# A nanobody against a Bacillus YolD-like family protein

The target was a YolD-like family protein from Bacillus: MKFILPEHNEALRQLHLAKKIERLVLSPEQLEEFEYTIATAMSEDLALNFDLFDNRFVREITGKVGYVDHLRKEFKVKDDRGDTNFIRFADILNVKTP

The starting nanobody, numbered sequentially along its chain, was: EVQLQASGGGLVQAGGSLRLSCAASREVIILYDVGWYRQAPGKQRELVASIDTGGSTNYPDSVKGRFAISRDNAENTVYLQMNSLKPEDTAVYYCNTLDLGGREFWGQGTQVTVSS

This is the structural model for those sequences.
């Protein structure tokens, strides 16, 4: 399992325009922060903003986690347009409340 | 890191009941599939109940109908209700989960002893 370090979120947004990024290994502490943020949002039925690794670029999705699939290693997220998105754990660069 | 704490074990007569608890150290249990395992002396650890994040459960034939796993996400806890206990159920019981990164976390075991 690997995630991108969140302290570079602004730099990653700047890179989205012109550059490729490579996956980075998240620290155990950052994974724990993501888990707490997601668990809290699910418990309170709140939306989350995800920054995702997408073919060397950053993609953003805002929506509610409806299901956690440990076999497929993904979240099922309904976005604010009502569309279902499947977000792999390994693609998450950052997660926050909107 | 998340720590799991299993409790509720003890000595009980055959035919009796116990309820085990598996509590997480952080309020993140809603994210986890949770399994209960047991290990008797000289035997391999075996799964006795599992519950996924959606509430779907699974049991081996040896305990089906007698054991019931449940989750209470608001209390950050997963329970194992054990009914109609038999001396063969004597073992140390453990709870386990995986984090989003695939790391396994095991609780401390709780001893269950069923007397004739």
């Amino acid at each position: 399992m690997k995630f991108i370090l969140p302290e570079h979120n602004e730099a990653l947004r700047q890179l989205h325009l012109a550059k490729k990024i490579e996956r980075l290994v998240l620290s155990p502490e950052q994974l724990e922060e993501f888990e707490y943020t997601i668990a809290t949002a699910m418990s309170e039925d709140l939306a989350l903003n995800f920054d995702l690794f997408d073919n060397r670029f950053v993609r953003e999705i805002t929506g509610k986690v409806g299901y956690v699939d440990h076999l497929r290693k993904e979240f099922k997220v309904k976005d604010d347009r009502g569309d279902t998105n499947f977000i792999r754990f390994a693609d998450i660069l950052n997660v926050k409340t909107p | 890191e998340v720590q799991l704490q299993a409790s509720g074990g003890g000595l009980v007569q055959a035919g009796g009941s116990l309820r085990l608890s598996c509590a997480a150290s952080r309020e993140v249990i809603i994210l986890y599939d949770v399994g209960w395992y047991r290990q008797a002396p000289g035997k391999q650890r075996e799964l006795v109940a599992s519950i996924d994040t959606g509430g779907s459960t699974n049991y081996p034939d040896s305990v089906k109908g007698r054991f019931a796993i449940s989750r209470d996400n608001a209390e950050n806890t997963v329970y194992l209700q054990m009914n109609s206990l038999k001396p063969e159920d004597t073992a140390v019981y453990y709870c386990n989960t995986l984090d989003l990164g695939g790391r396994e976390f095991w609780g401390q075991g709780t001893q269950v002893t069923v007397s004739s």

Every structure and binding outcome here was predicted by computer, and none was measured.

## The binding loops and the target's helical face

We began with V28G+D33Y on the binder: predicted binding fell sharply from the starting design. In CDR1, Val28 had rested against the target's helical Glu35, Tyr36 and Ala39, and Asp33 against its His70. The mutant had no reliable pose, so losing the valine and adding the ring could not be judged separately.

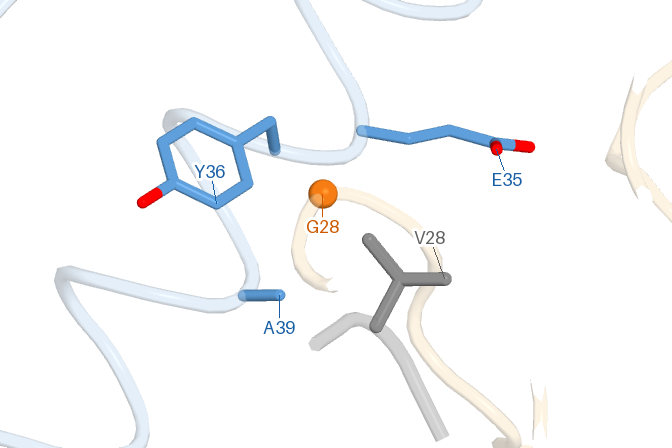
V28G laid onto the earlier pose beside target Glu35, Tyr36 and Ala39, with the old side chain gray, the new orange and target residues blue. Throughout, dashed lines are the polar contacts of just the one model drawn; the text follows the consensus of the predictions, so the two can differ.

The G54A+L100R mutant was predicted to bind far less tightly than the start. Position 54 in CDR2 only grazed the target either way. Leu100 in CDR3 had packed against target Glu35, Phe75 and Phe89, its backbone hydrogen-bonding to Glu35. Arginine held no lasting contact, perhaps because a charge suits that aromatic patch poorly.

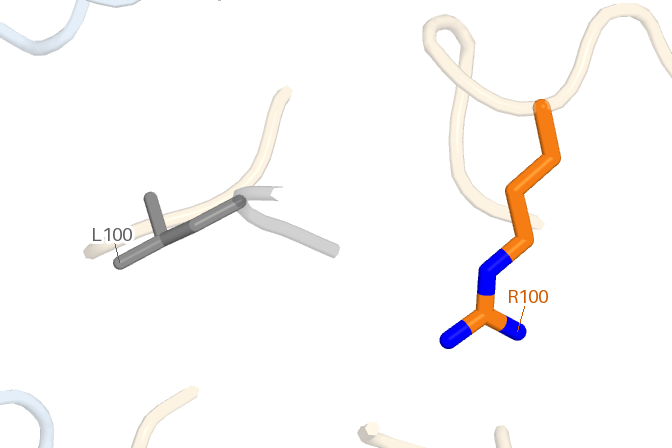
L100R, with the old binder laid onto the new pose and no target residue near enough to draw.

Introducing D33P+D52W greatly lowered predicted affinity. Proline still touched target His70. In CDR2, Asp52 had only brushed target Tyr67, whereas tryptophan reached His70 and Leu71. The added contacts did not explain the loss.

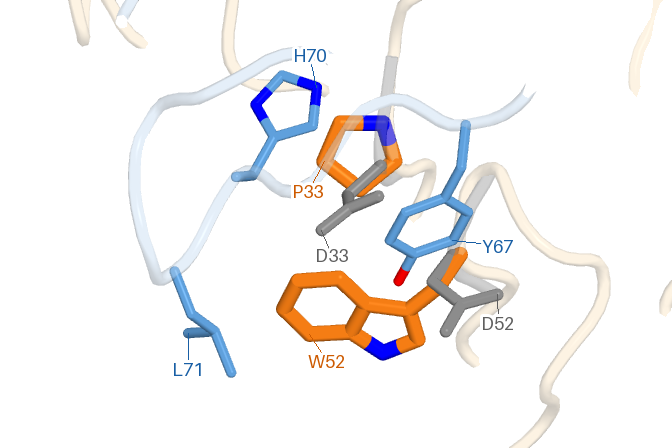
D52W and D33P with target Tyr67, His70 and Leu71.

With E27D+I30Y, computed binding was far down. In CDR1, Glu27 had scarcely met the target, but Ile30 had lain against its Ala39 and Met42. No dependable pose emerged; a broad ring may fit that spot badly.

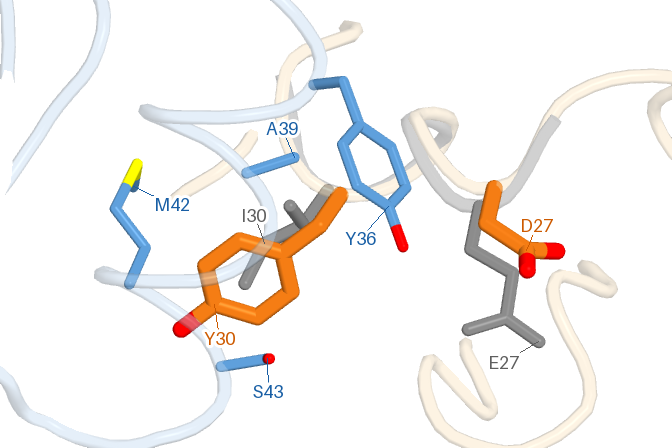
I30Y and E27D with target Tyr36, Ala39, Met42 and Ser43.

## Around the target's His70

The D33Y+L100F mutant was expected to bind much more weakly than the start, and could not be placed with confidence. Rings replaced both the aspartate beside target His70 and the leucine against Phe75 and Phe89. Phenylalanine kept leucine's hydrophobicity, so shape may matter, although D33Y could equally have been responsible.

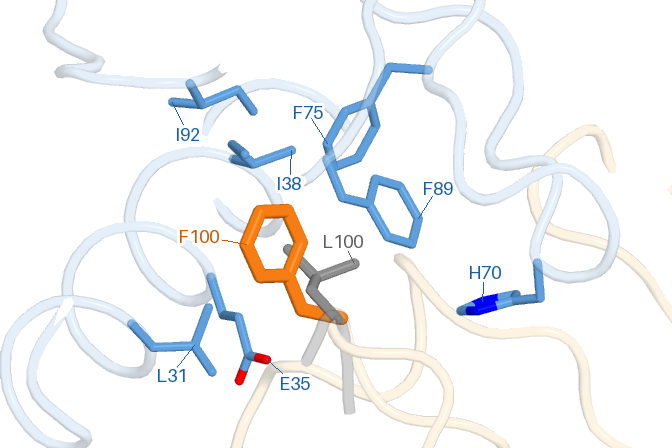
L100F with target Glu35, His70, Phe75 and Phe89 among its neighbours.

Introducing L31H+D33F cut predicted affinity steeply and left the pose uncertain. The binder's Leu31 had bridged two parts of the target, packing on helical Glu35, Ile38 and Ala39 while its backbone hydrogen-bonded to His70. A polar histidine may fill that space poorly, though Asp33 changed too.

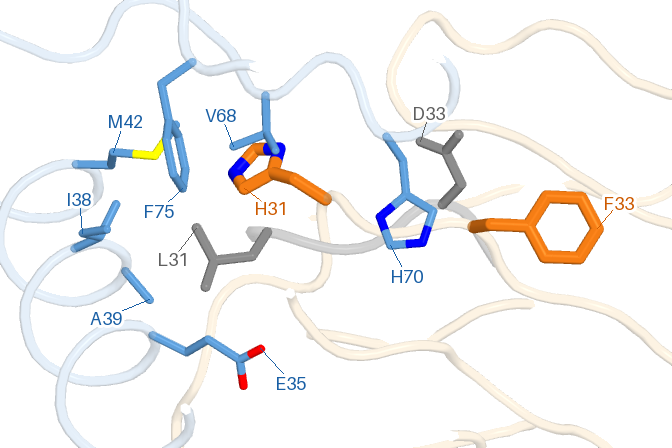
L31H and D33F with target Glu35, Ile38, Ala39 and His70.

## CDR1 and the surfaces beside it

With I30G+V34F, modelled binding dropped heavily. Glycine gave up Ile30's packing on target Ala39 and Met42, while binder position 34 made no stable contact before or after. Binder Arg26 gained a salt bridge to target Glu35, evidently too little to offset the lost packing or any disturbance from phenylalanine.

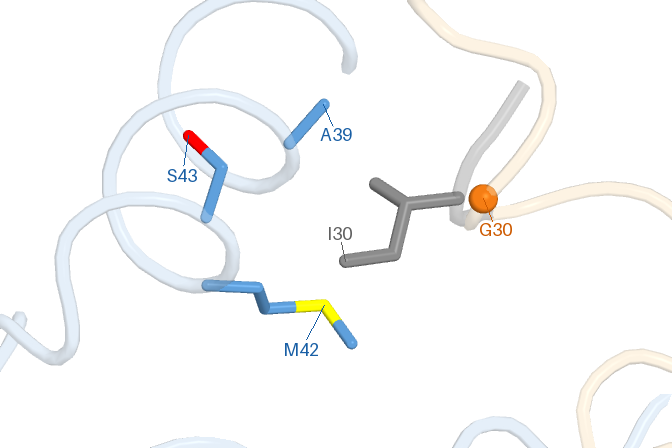
I30G with target Ala39, Met42 and Ser43.

The Y32D+T53Y mutant was predicted to bind far less tightly, with no trustworthy pose. Binder Tyr32 had packed on and hydrogen-bonded to target Glu35, which aspartate would probably repel. Thr53 in CDR2 had nestled against the target's strand residue Val68 and hydrogen-bonded to its backbone, an arrangement hard for a long tyrosine to copy.

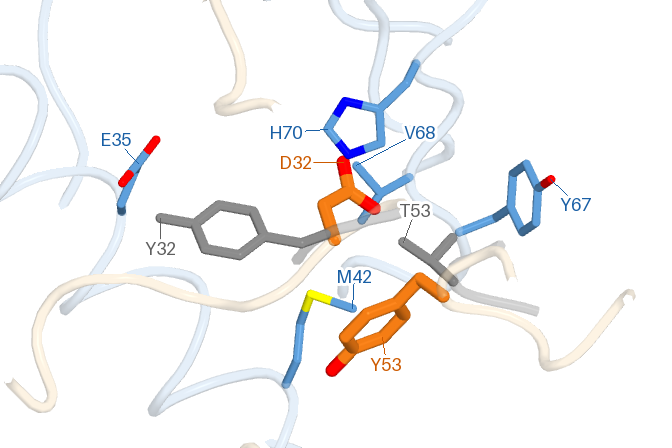
T53Y and Y32D laid onto the earlier pose, with target Glu35, Tyr67 and Val68.

Introducing V28I+I30D strongly reduced predicted affinity, and the pose was again unresolved. The first substitution added just one carbon beside target Tyr36. The second put a short acid where isoleucine had covered Ala39 and Met42, making it the likelier cause.

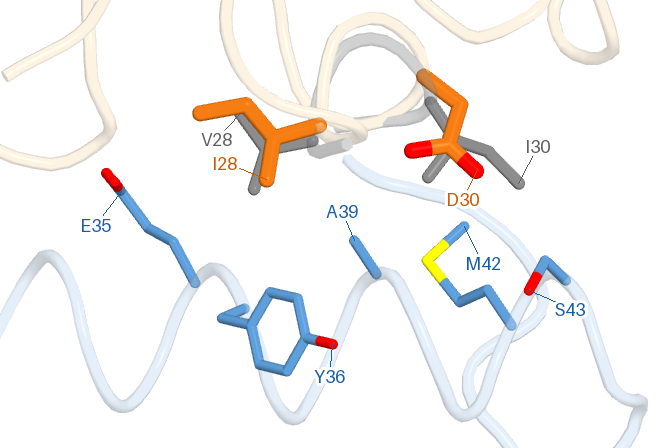
V28I and I30D with target Glu35, Tyr36, Ala39 and Met42.

## CDR3, CDR2 and their target partners

With G101F+R103I in CDR3, predicted binding was down. Phenylalanine, like glycine, only skimmed target Leu31. Isoleucine could not keep Arg103's salt bridge to target Glu32, and binder Leu100 lost its backbone hydrogen bond to Glu35. Both losses may have contributed.

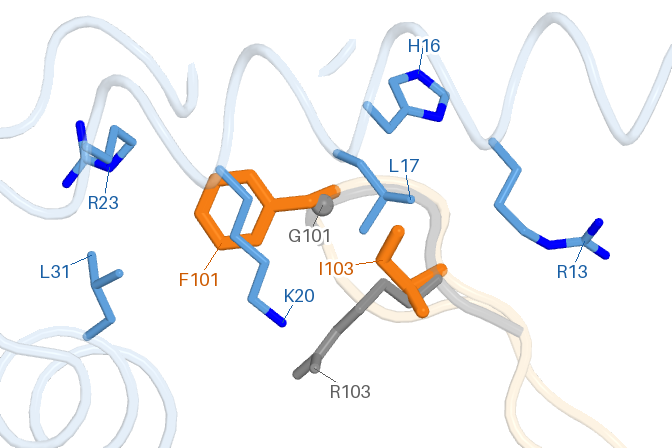
G101F and R103I, with the old binder laid onto the new pose, near target His16, Leu17, Lys20 and Leu31.

The D33M+D99Y mutant was computed to bind much less tightly than the start. Asp99 in CDR3 had touched target Leu31 while sitting near the like-charged Glu35. Tyrosine removed that charge but added bulk, and methionine replaced the aspartate beside His70. Without a credible pose, the cause stayed open.

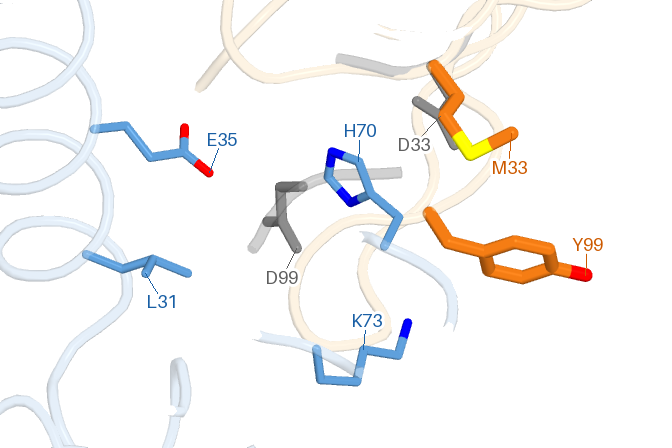
D99Y and D33M laid onto the earlier pose, with target Leu31, Glu35, His70 and Lys73.

Introducing D52F+T53H lowered predicted affinity. Phenylalanine found no lasting partner. Histidine packed on target Tyr67 and Val68 but lacked threonine's hydrogen bond to the Val68 backbone, suggesting that extra packing was a poor replacement.

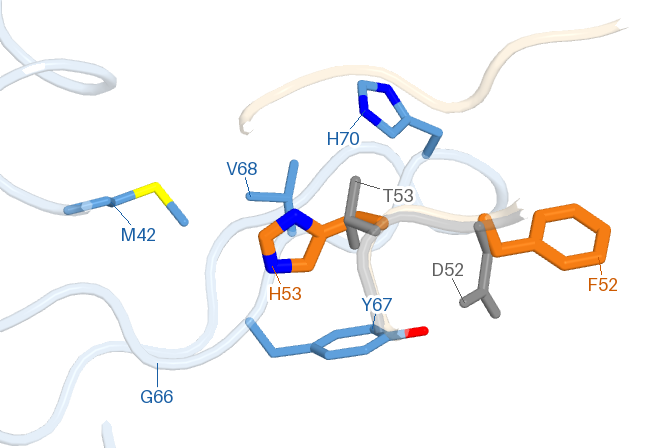
T53H and D52F with target Tyr67, Val68 and His70.

With V28I+D99N, predicted binding was up, and this mutant became the best design so far. Ile28 kept the packing on target Tyr36 and Ala39, though not Glu35. Asn99 barely reached the target but removed the negative charge near Glu35, plausibly easing repulsion. Binder Arg26 gained a salt bridge to target Glu33 and contact with Tyr36, and binder Val2 met Glu32. Neither substitution was tested alone, but V28I's success here strengthened the earlier suspicion of I30D.

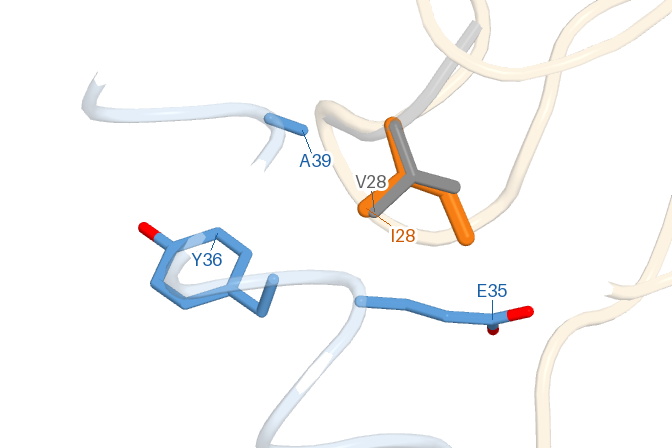
V28I with target Glu35, Tyr36 and Ala39.

## The Val68 strand and the Glu35 helix

The Y32R+T53S mutant, built on V28I+D99N, was predicted to bind far less tightly than that design. Arginine formed a salt bridge with target Glu35, and serine kept the hydrogen bond to the Val68 backbone. Yet both lost their predecessors' packing, suggesting that polar pairing alone was not enough.

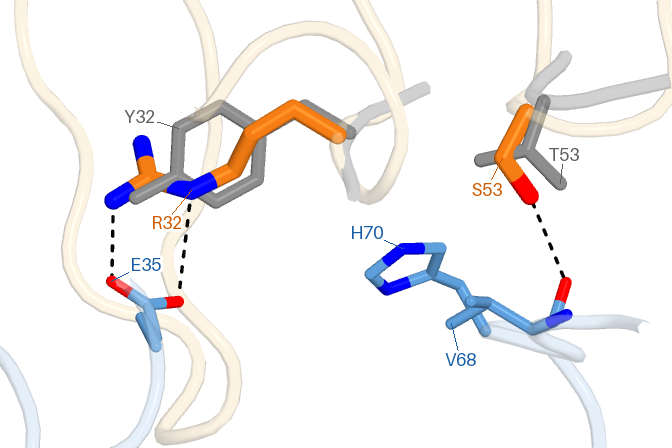
T53S and Y32R with target Glu35, Val68 and His70.

Introducing T53M+N99S into the best design so far sharply lowered predicted affinity. Methionine packed on target Tyr67 and Val68 without the backbone hydrogen bond. Ser99 hydrogen-bonded to target Glu32 and binder Arg103 paired with it, but binder Val2 and Arg26 lost their hold there. Together, the position 53 mutants suggested that threonine served by supplying both a hydroxyl and a methyl.

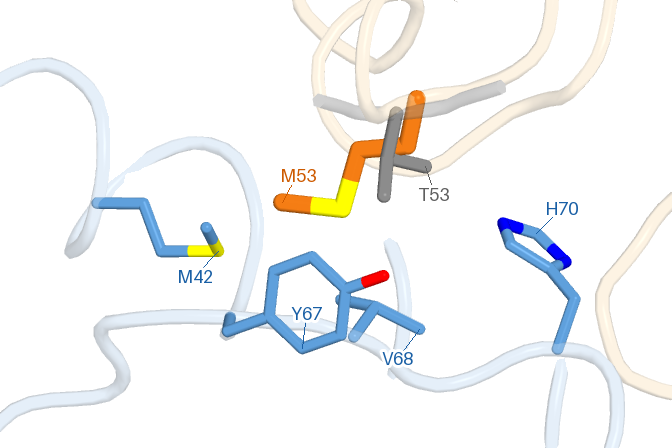
T53M with target Met42, Tyr67, Val68 and His70.

With I28R+I30R, computed binding rose above the best design so far, and both substitutions were carried forward. Arg28 kept the contacts with target Tyr36 and Ala39 and added packing and salt bridges with Glu32 and Glu35. Arg30 still covered Ala39 and Met42 and reached Ser43. Arginine's hydrocarbon stem can pack while its tip meets acids or water, which may explain the gain despite losing the binder's Val2 contact with Glu32 and its Leu31 contact with Ile38.

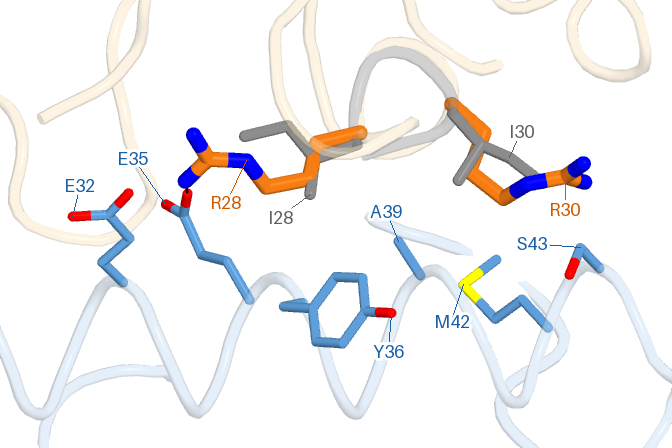
I28R and I30R with target Glu32, Glu35, Tyr36, Ala39, Met42 and Ser43.

The R30P+L31G mutant was predicted to bind far less tightly than the best design so far, and had no reliable pose. It removed the binder side chains covering target Glu35, Ala39, Met42 and Ser43. Proline and glycine may also have reshaped the backbone that hydrogen-bonded to His70.

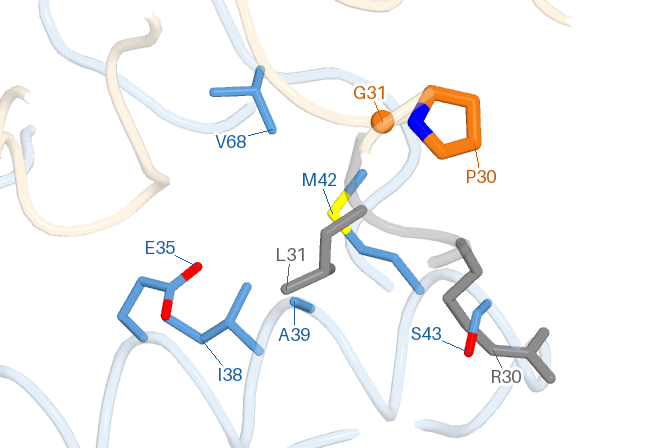
L31G and R30P with target Glu35, Ala39, Met42 and Ser43.

## What this target wants

The best design overall carried V28R+I30R+D99N. It had a confidently modelled interface and was predicted to bind far better than the start: EVQLQASGGGLVQAGGSLRLSCAASRERIRLYDVGWYRQAPGKQRELVASIDTGGSTNYPDSVKGRFAISRDNAENTVYLQMNSLKPEDTAVYYCNTLNLGGREFWGQGTQVTVSS

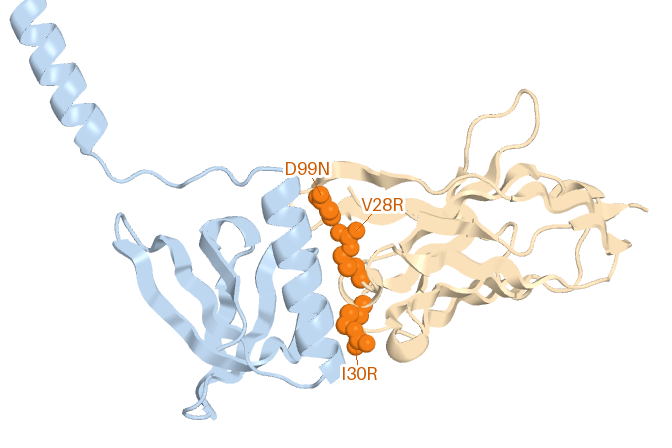
The final complex, with the target pale blue, the binder pale orange and side chains changed from the start as orange spheres.

The predictions favored positive charge facing the target's acidic helix, with binder Arg26 pairing with Glu32 and Glu33, and Arg28 with Glu32 and Glu35. They favored an aliphatic stretch at binder position 30 over target Ala39 and Met42, and a neutral asparagine at 99 near Glu35.

They also favored keeping binder residues that combined packing with a hydrogen bond: Leu31 between the helix and His70, Tyr32 on Glu35, Thr53 on Val68, and Leu100 against Glu35, Phe75 and Phe89. Every mutant replacing binder Asp33, beside His70, fared much worse.

Because substitutions always came in pairs, the warnings are inferences. The predictions argued against acids facing the helix, glycine or proline at CDR1 contact positions, new bulky rings in the loops, and salt bridges bought at the cost of packing.